Student: The target is the TipAS antibiotic-recognition domain-containing protein: MNDTAMEAQSFNEDMVHFLQEGLSVNTPQVLDRVKEHLSFLESKGHPSTPQDFLNQTEFFITDDYHRNMLEQQQVGYSYYLNKVASNYLSNQ

The starting binder is a nanobody, numbered sequentially along its chain: QVQLQESGGGLVQPGGSLRLSCAASGDISSFLAMGWYRQSPGKQRELVATIVRVFFTMHVYSVKGRFTISRENAKNAWYLQMNSLKPEDTGVYYCHAIDEGRRDSWGQGTQVTVSS

Predicted structure:
């Protein structure tokens, strides 16, 4: 598994963990992790803006297959990500 | 709308490996999602692994650690490396893409059979 795939898996696991711990979408730890992830993607030639992140999470809510993949990891996860993305964009 | 063609399916023993390839007829660099789905006998089609712009790669839990999705933008292709195959992995595997305009493209499917 290459660096980008490993980091993406780590980001996903961290975000699921934050939801399981009950961290709010505006908790500095949560927002910092998003910043770290987007910076990593940019460093690997995959620039992603806060708006791109929000748009992606909106796709996750509307596409049954991707929504179900996220919800299988933790109930509410697809919606948590969307609210994290919305809050992250608002703080930029 | 791009055309998608799968290859690499076949018959394999449990514990074996296969590598599926999806070739696209056009540029894939701006796609929102590129993925692999499977349909087992008597079941609905399910997403197995996906490359999405922000998350890069995700895999469904049951195949995590055994399957790896990857892409080669220069070849307009993406792949599914399947290791440690189990009989429950048997099914028809489809590649699928969603472009910037949220238009779907599906391959015709390739059979993977894991005999017990």
């Amino acid at each position: 598994m290459n660096d980008t795939a490993m980091e993406a898996q780590s980001f996903n696991e961290d975000m699921v963990h934050f939801l399981q711990e009950g961290l709010s979408v505006n908790t500095p730890q949560v927002l910092d992790r998003v910043k770290e992830h987007l910076s990593f993607l940019e460093s690997k030639g995959h620039p992603s803006t806060p708006q791109d992140f929000l748009n992606q999470t909106e796709f996750f809510i509307t596409d049954d297959y991707h929504r179900n993949m996220l919800e299988q990891q933790q109930v509410g996860y697809s919606y948590y990500l969307n609210k994290v993305a919305s809050n992250y964009l608002s703080n930029q | 709308q791009v055309q998608l063609q799968e290859s690499g399916g076949g018959l394999v023993q449990p514990g074996g490996s296969l590598r599926l390839s999806c070739a696209a007829s056009g540029d894939i660099s701006s796609f929102l999602a590129m993925g692999w789905y499977r349909q087992s006998p008597g079941k609905q089609r399910e997403l197995v692994a996906t490359i999405v712009r922000v998350f890069f790669t995700m895999h469904v839990y049951s195949v995590k650690g055994r399957f790896t999705i990857s892409r080669e933008n220069a070849k307009n292709a993406w792949y599914l490396q399947m290791n440690s195959l189990k009989p429950e992995d048997t099914g028809v595997y489809y590649c699928h893409a969603i472009d910037e305009g949220r238009r779907d493209s599906w391959g015709q499917g390739t059979q993977v059979t894991v005999s017990s």

Tutor: All the structures and binding outcomes here are computed predictions, not measurements.

Student: Does the variant with A to E at binder position 33 bind more tightly than the starting design?

Tutor: No, it is predicted to bind far less tightly. A33, in CDR1, rests against the target's F59, and with glutamate there no reliable complex emerges. A larger, charged side chain probably fits poorly beside that aromatic ring. The starting design remains the parent sequence, the best so far, on which the next variant is built.

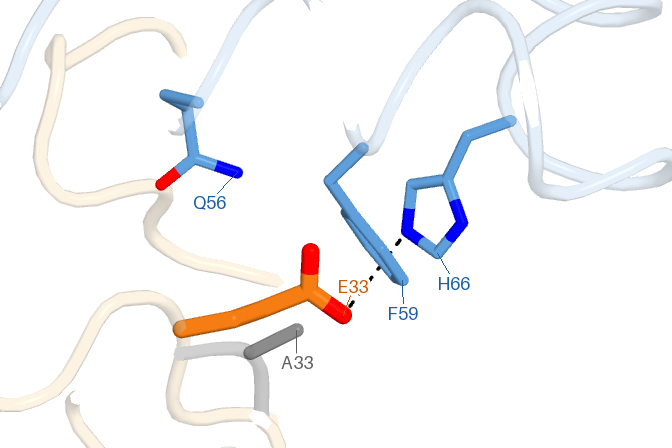
A to E at binder position 33, with the old side chain gray, the new one orange, and target residues Q56, F59 and H66 blue. Here and below, any dashes link polar atoms that lie close in one sampled model; the discussion ignores those that don't recur across predictions.

Student: How would binding shift if the binder took on H to M at position 59?

Tutor: It is not expected to shift much. This CDR2 residue only grazes the target's M69, whether histidine or methionine, so little seems to depend on it. The parent sequence keeps histidine.

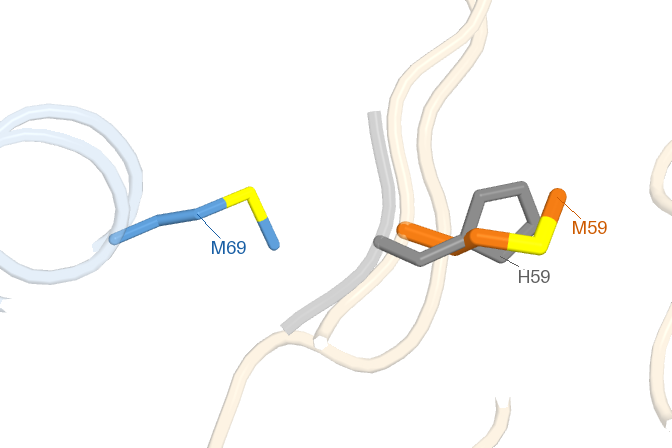
H to M at binder position 59, with the target's M69.

Student: Is A to F at position 33 a neutral mutation for binding?

Tutor: No, it is predicted to be detrimental, so alanine stays. Phenylalanine still meets the target's F59 and also reaches Q56, while the binder's V54 and F56 pick up target S48 and F60 respectively. Added contacts don't explain a loss, but together with the glutamate result, this suggests the site suits a small side chain.

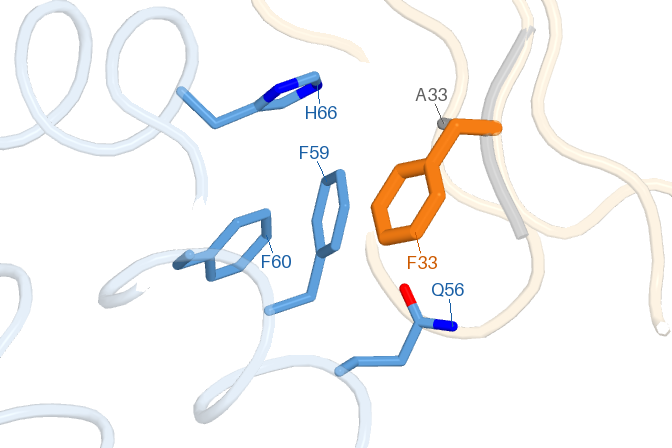
A to F at binder position 33, with target Q56, F59, F60 and H66.

Student: Is R to Y at position 102 a gain or a loss, in your view?

Tutor: Seemingly neither; the prediction is a wash. In CDR3, arginine brushes the target's F59 and T62, while tyrosine finds no lasting partner. The binder repositions, bringing its F55 against target L41 and its F56 against target F11 and F60, with no net benefit. The mutation is dropped.

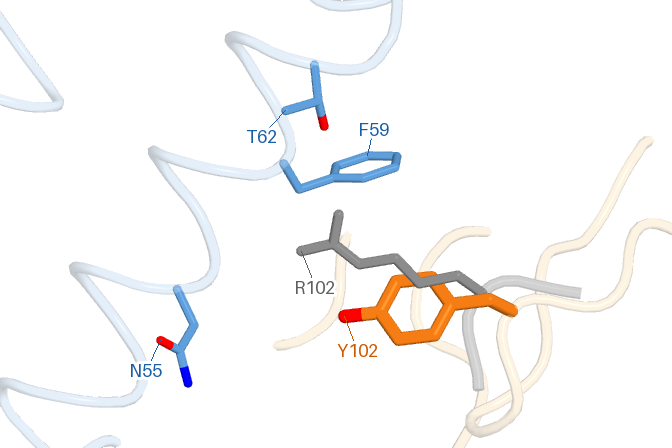
R to Y at binder position 102, with target N55, F59 and T62.

Student: Is T to K at position 50 enhancing, neutral or detrimental for affinity?

Tutor: Strongly detrimental, as modelled. T50 in CDR2 lies against the target's H66 and hydrogen-bonds to it, whereas the lysine variant has no convincing placement on the target. A long, charged chain probably cannot fit where the short hydroxyl-bearing one does. Threonine stays.

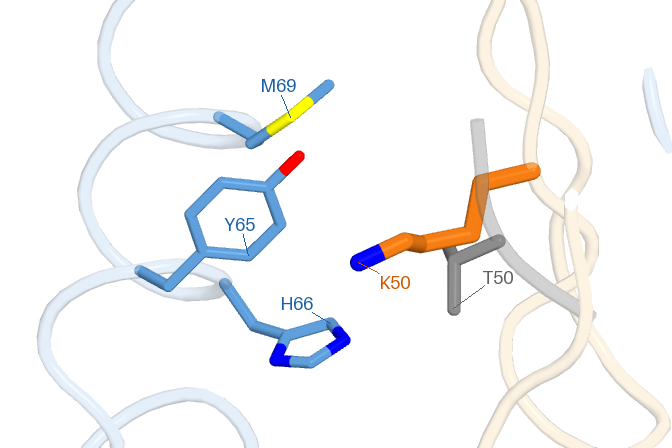
T to K at binder position 50, with target Y65, H66 and M69.

Student: How would you characterise the impact of R to E at position 53 on the bound state?

Tutor: The computed bound state is greatly destabilised, so arginine is retained. R53 in CDR2 makes a backbone hydrogen bond to the target's Q56; with glutamate, the binding arrangement becomes uncertain. Glutamate has the same backbone, so that bond alone is no explanation. Repulsion from the target's acidic D52 is one possibility.

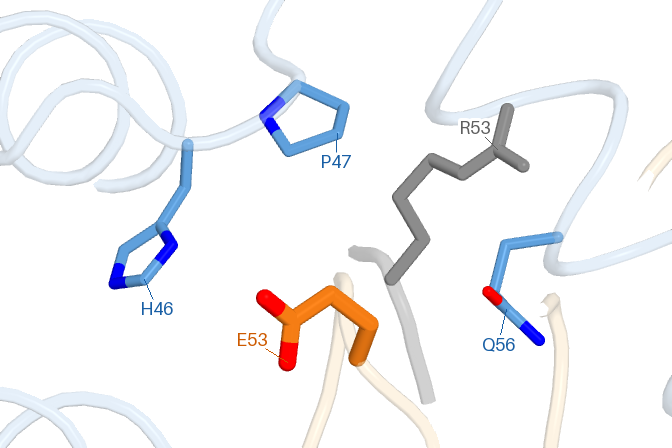
R to E at binder position 53, with target H46, P47 and Q56.

Student: Does the variant with T to S at position 50 and F to D at position 55 bind more tightly than the parent sequence?

Tutor: No, about as tightly in the prediction, and neither mutation is kept. Serine preserves the hydrogen bond and packing with target H66. In CDR2, F55 sits among the target's F11, F53, F60 and L81, while aspartate lies against T4 instead. The binder shifts: its F56 gains target A8, its M58 gains H66, and its V52 loses Q56. Either the ring is dispensable or the other changes compensate.

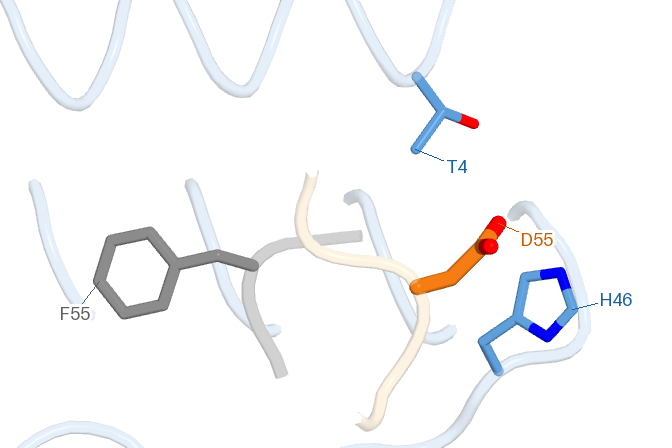
F to D at binder position 55, with target T4 and H46 and the old binder laid onto the new pose.

Student: What would happen to binding with A to Y at position 33 and V to D at position 52?

Tutor: It is expected to weaken sharply, so both are discarded. In the parent sequence, A33 touches target F59, and V52 in CDR2 touches target Q56 and F60. The variant yields no dependable complex. Crowding at 33 and a buried charge at 52 are both plausible causes, and this pair cannot separate them.

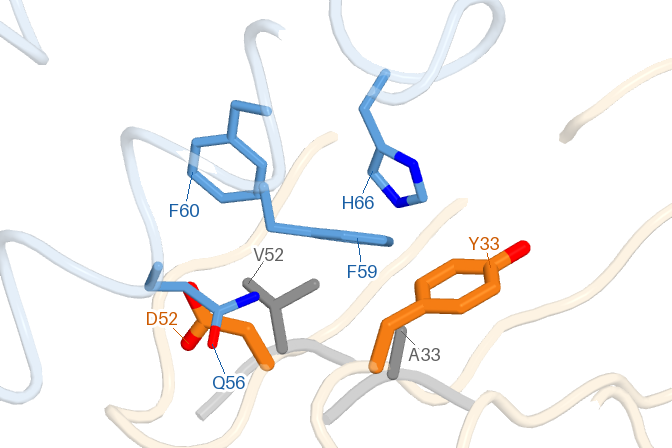
A to Y at binder position 33 and V to D at position 52, with target Q56, F59, F60 and H66.

Student: Are S to R at position 30 and M to L at position 34 neutral together?

Tutor: No, they are predicted to be beneficial, and this variant becomes the parent sequence. Both lie in CDR1. S30 has no steady partner, while arginine just reaches the target's D52; position 34 makes no lasting contact either way. Elsewhere, the binder's L32 gains a backbone hydrogen bond to target Q56, and its R53 a salt bridge with D52. Positive charge near D52 may help, though neither mutation is tested alone.

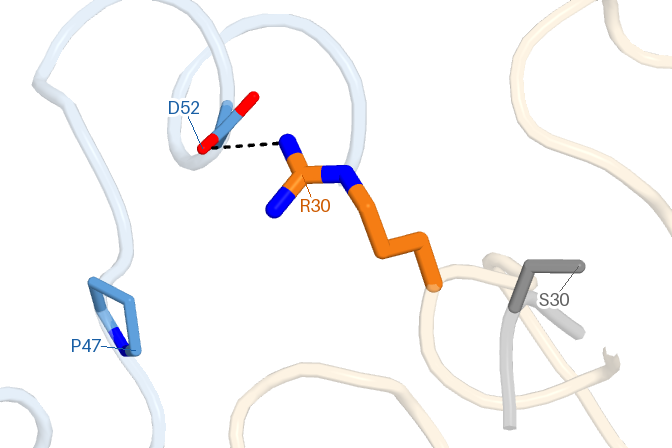
S to R at binder position 30, with target P47 and D52.

Student: Would you call V to L at position 54 a gain or a loss?

Tutor: A predicted gain, and it is carried forward. In the current parent sequence, this CDR2 valine leans only on the target's Q56. Leucine nestles against L41, D52, F53 and Q56, with backbone hydrogen bonds to H37 and Q56. The binder's R102 also gains a hydrogen bond to target N55. The longer nonpolar chain seems to fill the site better and help seat the loop.

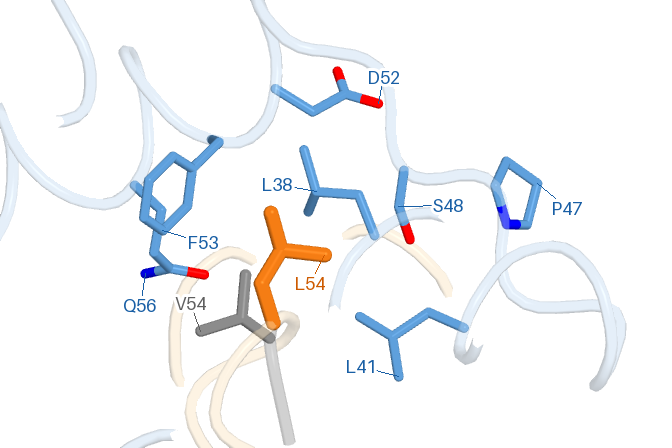
V to L at binder position 54, with target residues including L41, D52, F53 and Q56.

Student: How would you classify the effect of T to I at position 50 on affinity?

Tutor: Severely detrimental, by prediction, so threonine remains. It hydrogen-bonds to the target's H66 and now touches M69 too, whereas the isoleucine variant cannot be placed with confidence. Isoleucine is branched like threonine, but larger and without a hydroxyl. Alongside the lysine and serine variants, this points to a small hydroxyl-bearing residue here.

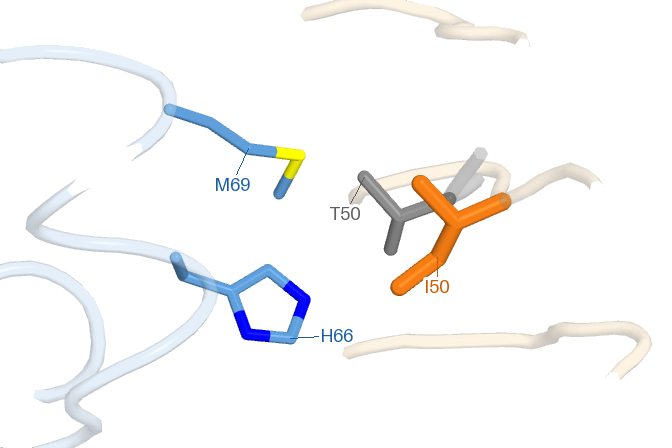
T to I at binder position 50, with target H66 and M69.

Student: What do I to V at position 98 and R to F at position 102 do to the bound state?

Tutor: The modelled bound state is stabilised, and both CDR3 mutations join the parent sequence. Valine keeps isoleucine's contact with target F59. Position 102 trades a hydrogen bond to target N55 and a salt bridge with E58 for a ring lying across E58, F59 and T62. Covering that helical surface may outweigh the polar bonds, although valine could also contribute. The similar tyrosine finds no such seat in the starting design, so context may matter.

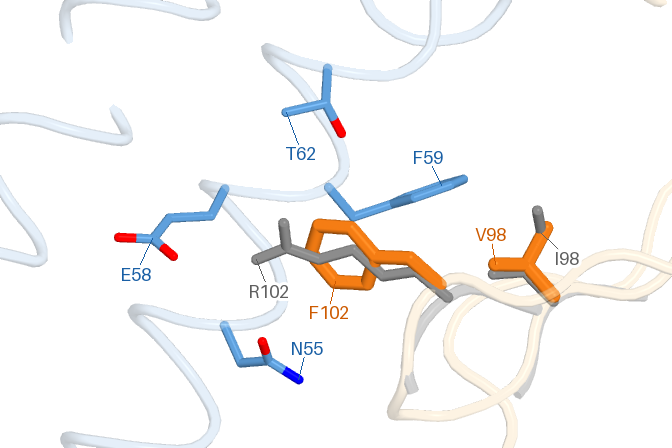
I to V at binder position 98 and R to F at position 102, with target N55, E58, F59 and T62.

Student: Does F to N at position 55 give tighter binding than the parent sequence?

Tutor: No, predicted binding is less tight, and the mutation is left behind. Phenylalanine contacts the target's F11, F53, Q56, F60 and L81, while asparagine lies against T4 and H46. Its neighbours change too: binder L54 loses its contact with target D52 and its backbone hydrogen bond to Q56, and binder F56 loses target T4. That disturbance of the loop may be the cost.

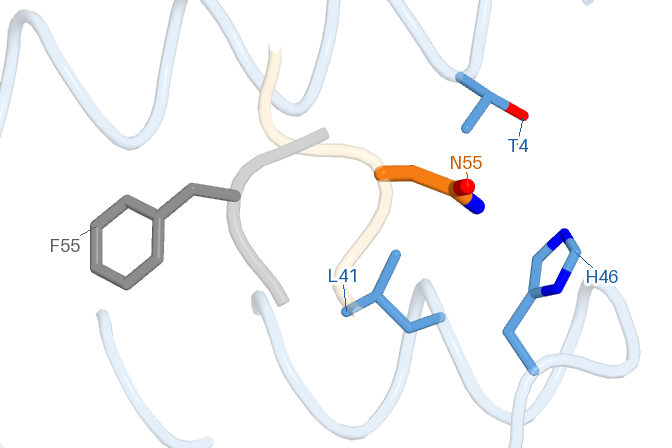
F to N at binder position 55, with target T4, L41 and H46 and the old binder laid onto the new pose.

Student: How would binding respond to M to E at position 58 and E to I at position 100?

Tutor: It is expected to weaken greatly, with no trustworthy bound arrangement, so neither is adopted. M58 in CDR2 rests on the target's M69 and L70, a greasy patch that probably disfavours glutamate. E100 in CDR3 makes a backbone hydrogen bond to target N55 but sits near the like-charged D52. Removing that charge might seem helpful, but its separate effect is unknown.

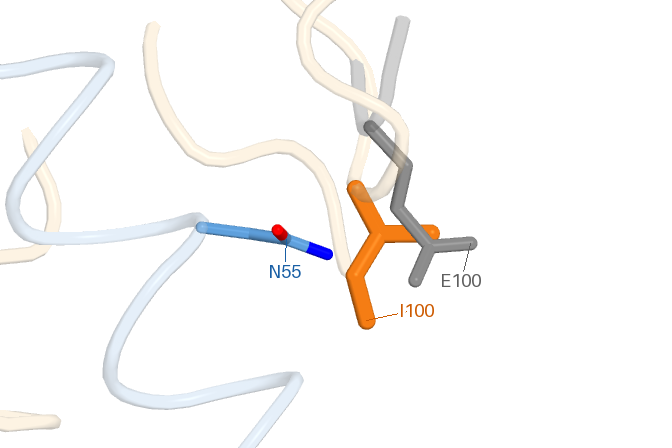
E to I at binder position 100, with the target's N55.

Student: Is F to M at position 56 neutral as far as binding goes?

Tutor: Yes, about neutral in the prediction. This CDR2 phenylalanine touches the target's T4, A8, L41 and H46; methionine touches T4, A5 and A8, and binder T50 loses target M69. Either sizeable nonpolar side chain appears to serve. The parent sequence is unchanged.

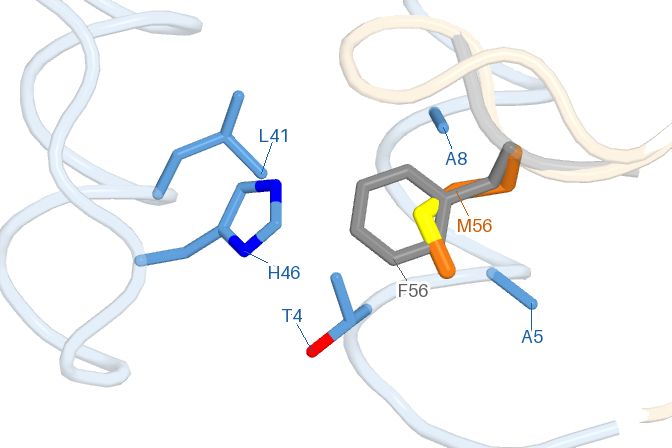
F to M at binder position 56, with target T4, A5, A8, L41 and H46.

Student: Is L to G at position 54 a gain or a loss for binding?

Tutor: A large predicted loss, so leucine stays. Glycine only skims the target's H37 and L41, giving up leucine's close packing and the backbone hydrogen bonds to H37 and Q56. Binder R53 also loses a hydrogen bond to the backbone of target P47, binder T50 loses M69, and binder F56 swaps T4 for N12. Glycine, valine and leucine together suggest that nonpolar bulk here anchors the loop.

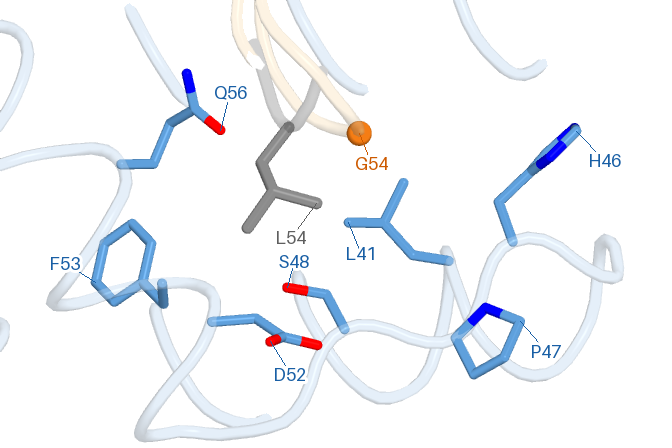
L to G at binder position 54, with target residues including L41, P47, D52, F53 and Q56.

Student: Is A to F at position 33 with R to I at position 53 enhancing, neutral or detrimental?

Tutor: Highly detrimental to computed affinity, and neither is kept. No credible complex is predicted. In the parent sequence, A33 meets target F59, while R53 forms a salt bridge with target D52 and hydrogen bonds to P47 and Q56. Phenylalanine at 33 is already unfavourable alone in the starting design, and losing arginine's charge and side-chain bonding probably adds to the harm.

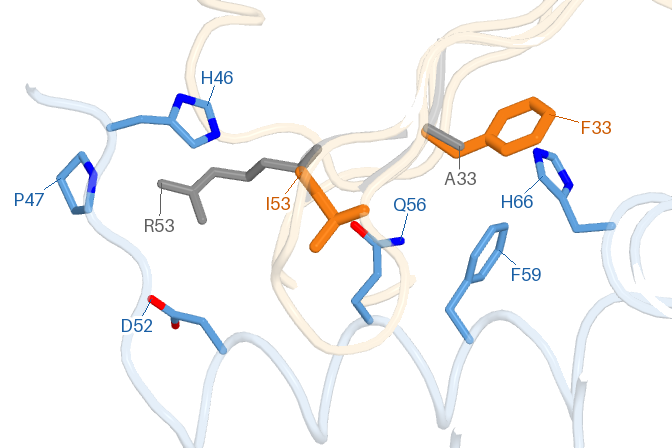
A to F at binder position 33 and R to I at position 53, laid onto the earlier design's pose, with target residues including P47, D52, Q56 and F59.

Student: How does F to G at position 55 affect the bound state?

Tutor: The predicted bound state is stabilised, and glycine is carried forward. It gives up the ring's contacts with target F11, F53, Q56, F60 and L81, and merely brushes A8. Binder F56 gains target N12 and F60, and binder A33 gains H66, while binder L54 loses L41 and D52, and T50 loses M69. The contacts don't fully explain the improvement. Perhaps glycine's flexibility lets the loop settle with F56 against target F60, an advantage that asparagine and aspartate may not offer to the same degree.

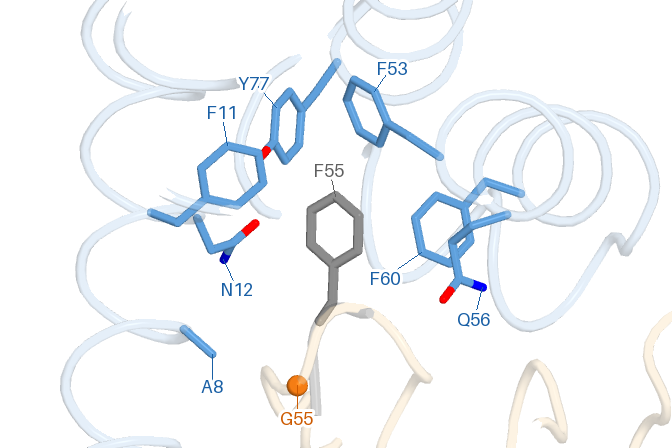
F to G at binder position 55, with target residues including A8, F11, N12, F53 and F60.

Student: Which design is best overall?

Tutor: That variant, which is predicted to bind far better than the start. It carries S to R at position 30, M to L at 34, V to L at 54, F to G at 55, I to V at 98 and R to F at 102.

Its sequence is: QVQLQESGGGLVQPGGSLRLSCAASGDISRFLALGWYRQSPGKQRELVATIVRLGFTMHVYSVKGRFTISRENAKNAWYLQMNSLKPEDTGVYYCHAVDEGFRDSWGQGTQVTVSS

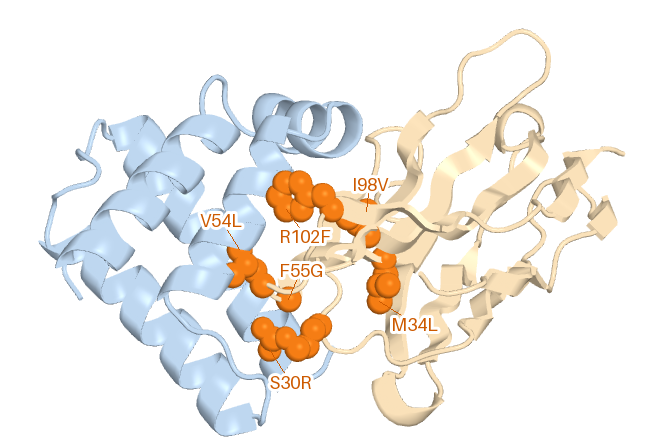
The whole final complex, with the target pale blue, the binder pale orange, and side chains that differ from the start as orange spheres.

Student: What does this target want from a binder?

Tutor: The predictions favor a largely nonpolar CDR2: leucine at 54 against target F53, Q56 and F60, valine at 52 against F60, phenylalanine or methionine at 56, and methionine at 58 against M69 and L70. Glycine does best of the residues tried at 55. Around target F59, they favor a small alanine at 33, and valine at 98 paired with phenylalanine at 102. The binder's framework residues Y37 and L47 cover target Y65, though neither is varied.

On the polar side, they favor a small hydroxyl-bearing residue at 50 for target H66, arginines at 30 and 53 near target D52, and backbone hydrogen bonds from binder positions 32, 53 and 54 to target Q56.

They argue against bulk or negative charge at 33, lysine or isoleucine at 50, glutamate at 53, glycine at 54 and asparagine at 55. Acidic residues at 52 and 58 also look risky, although that evidence comes only from paired mutations.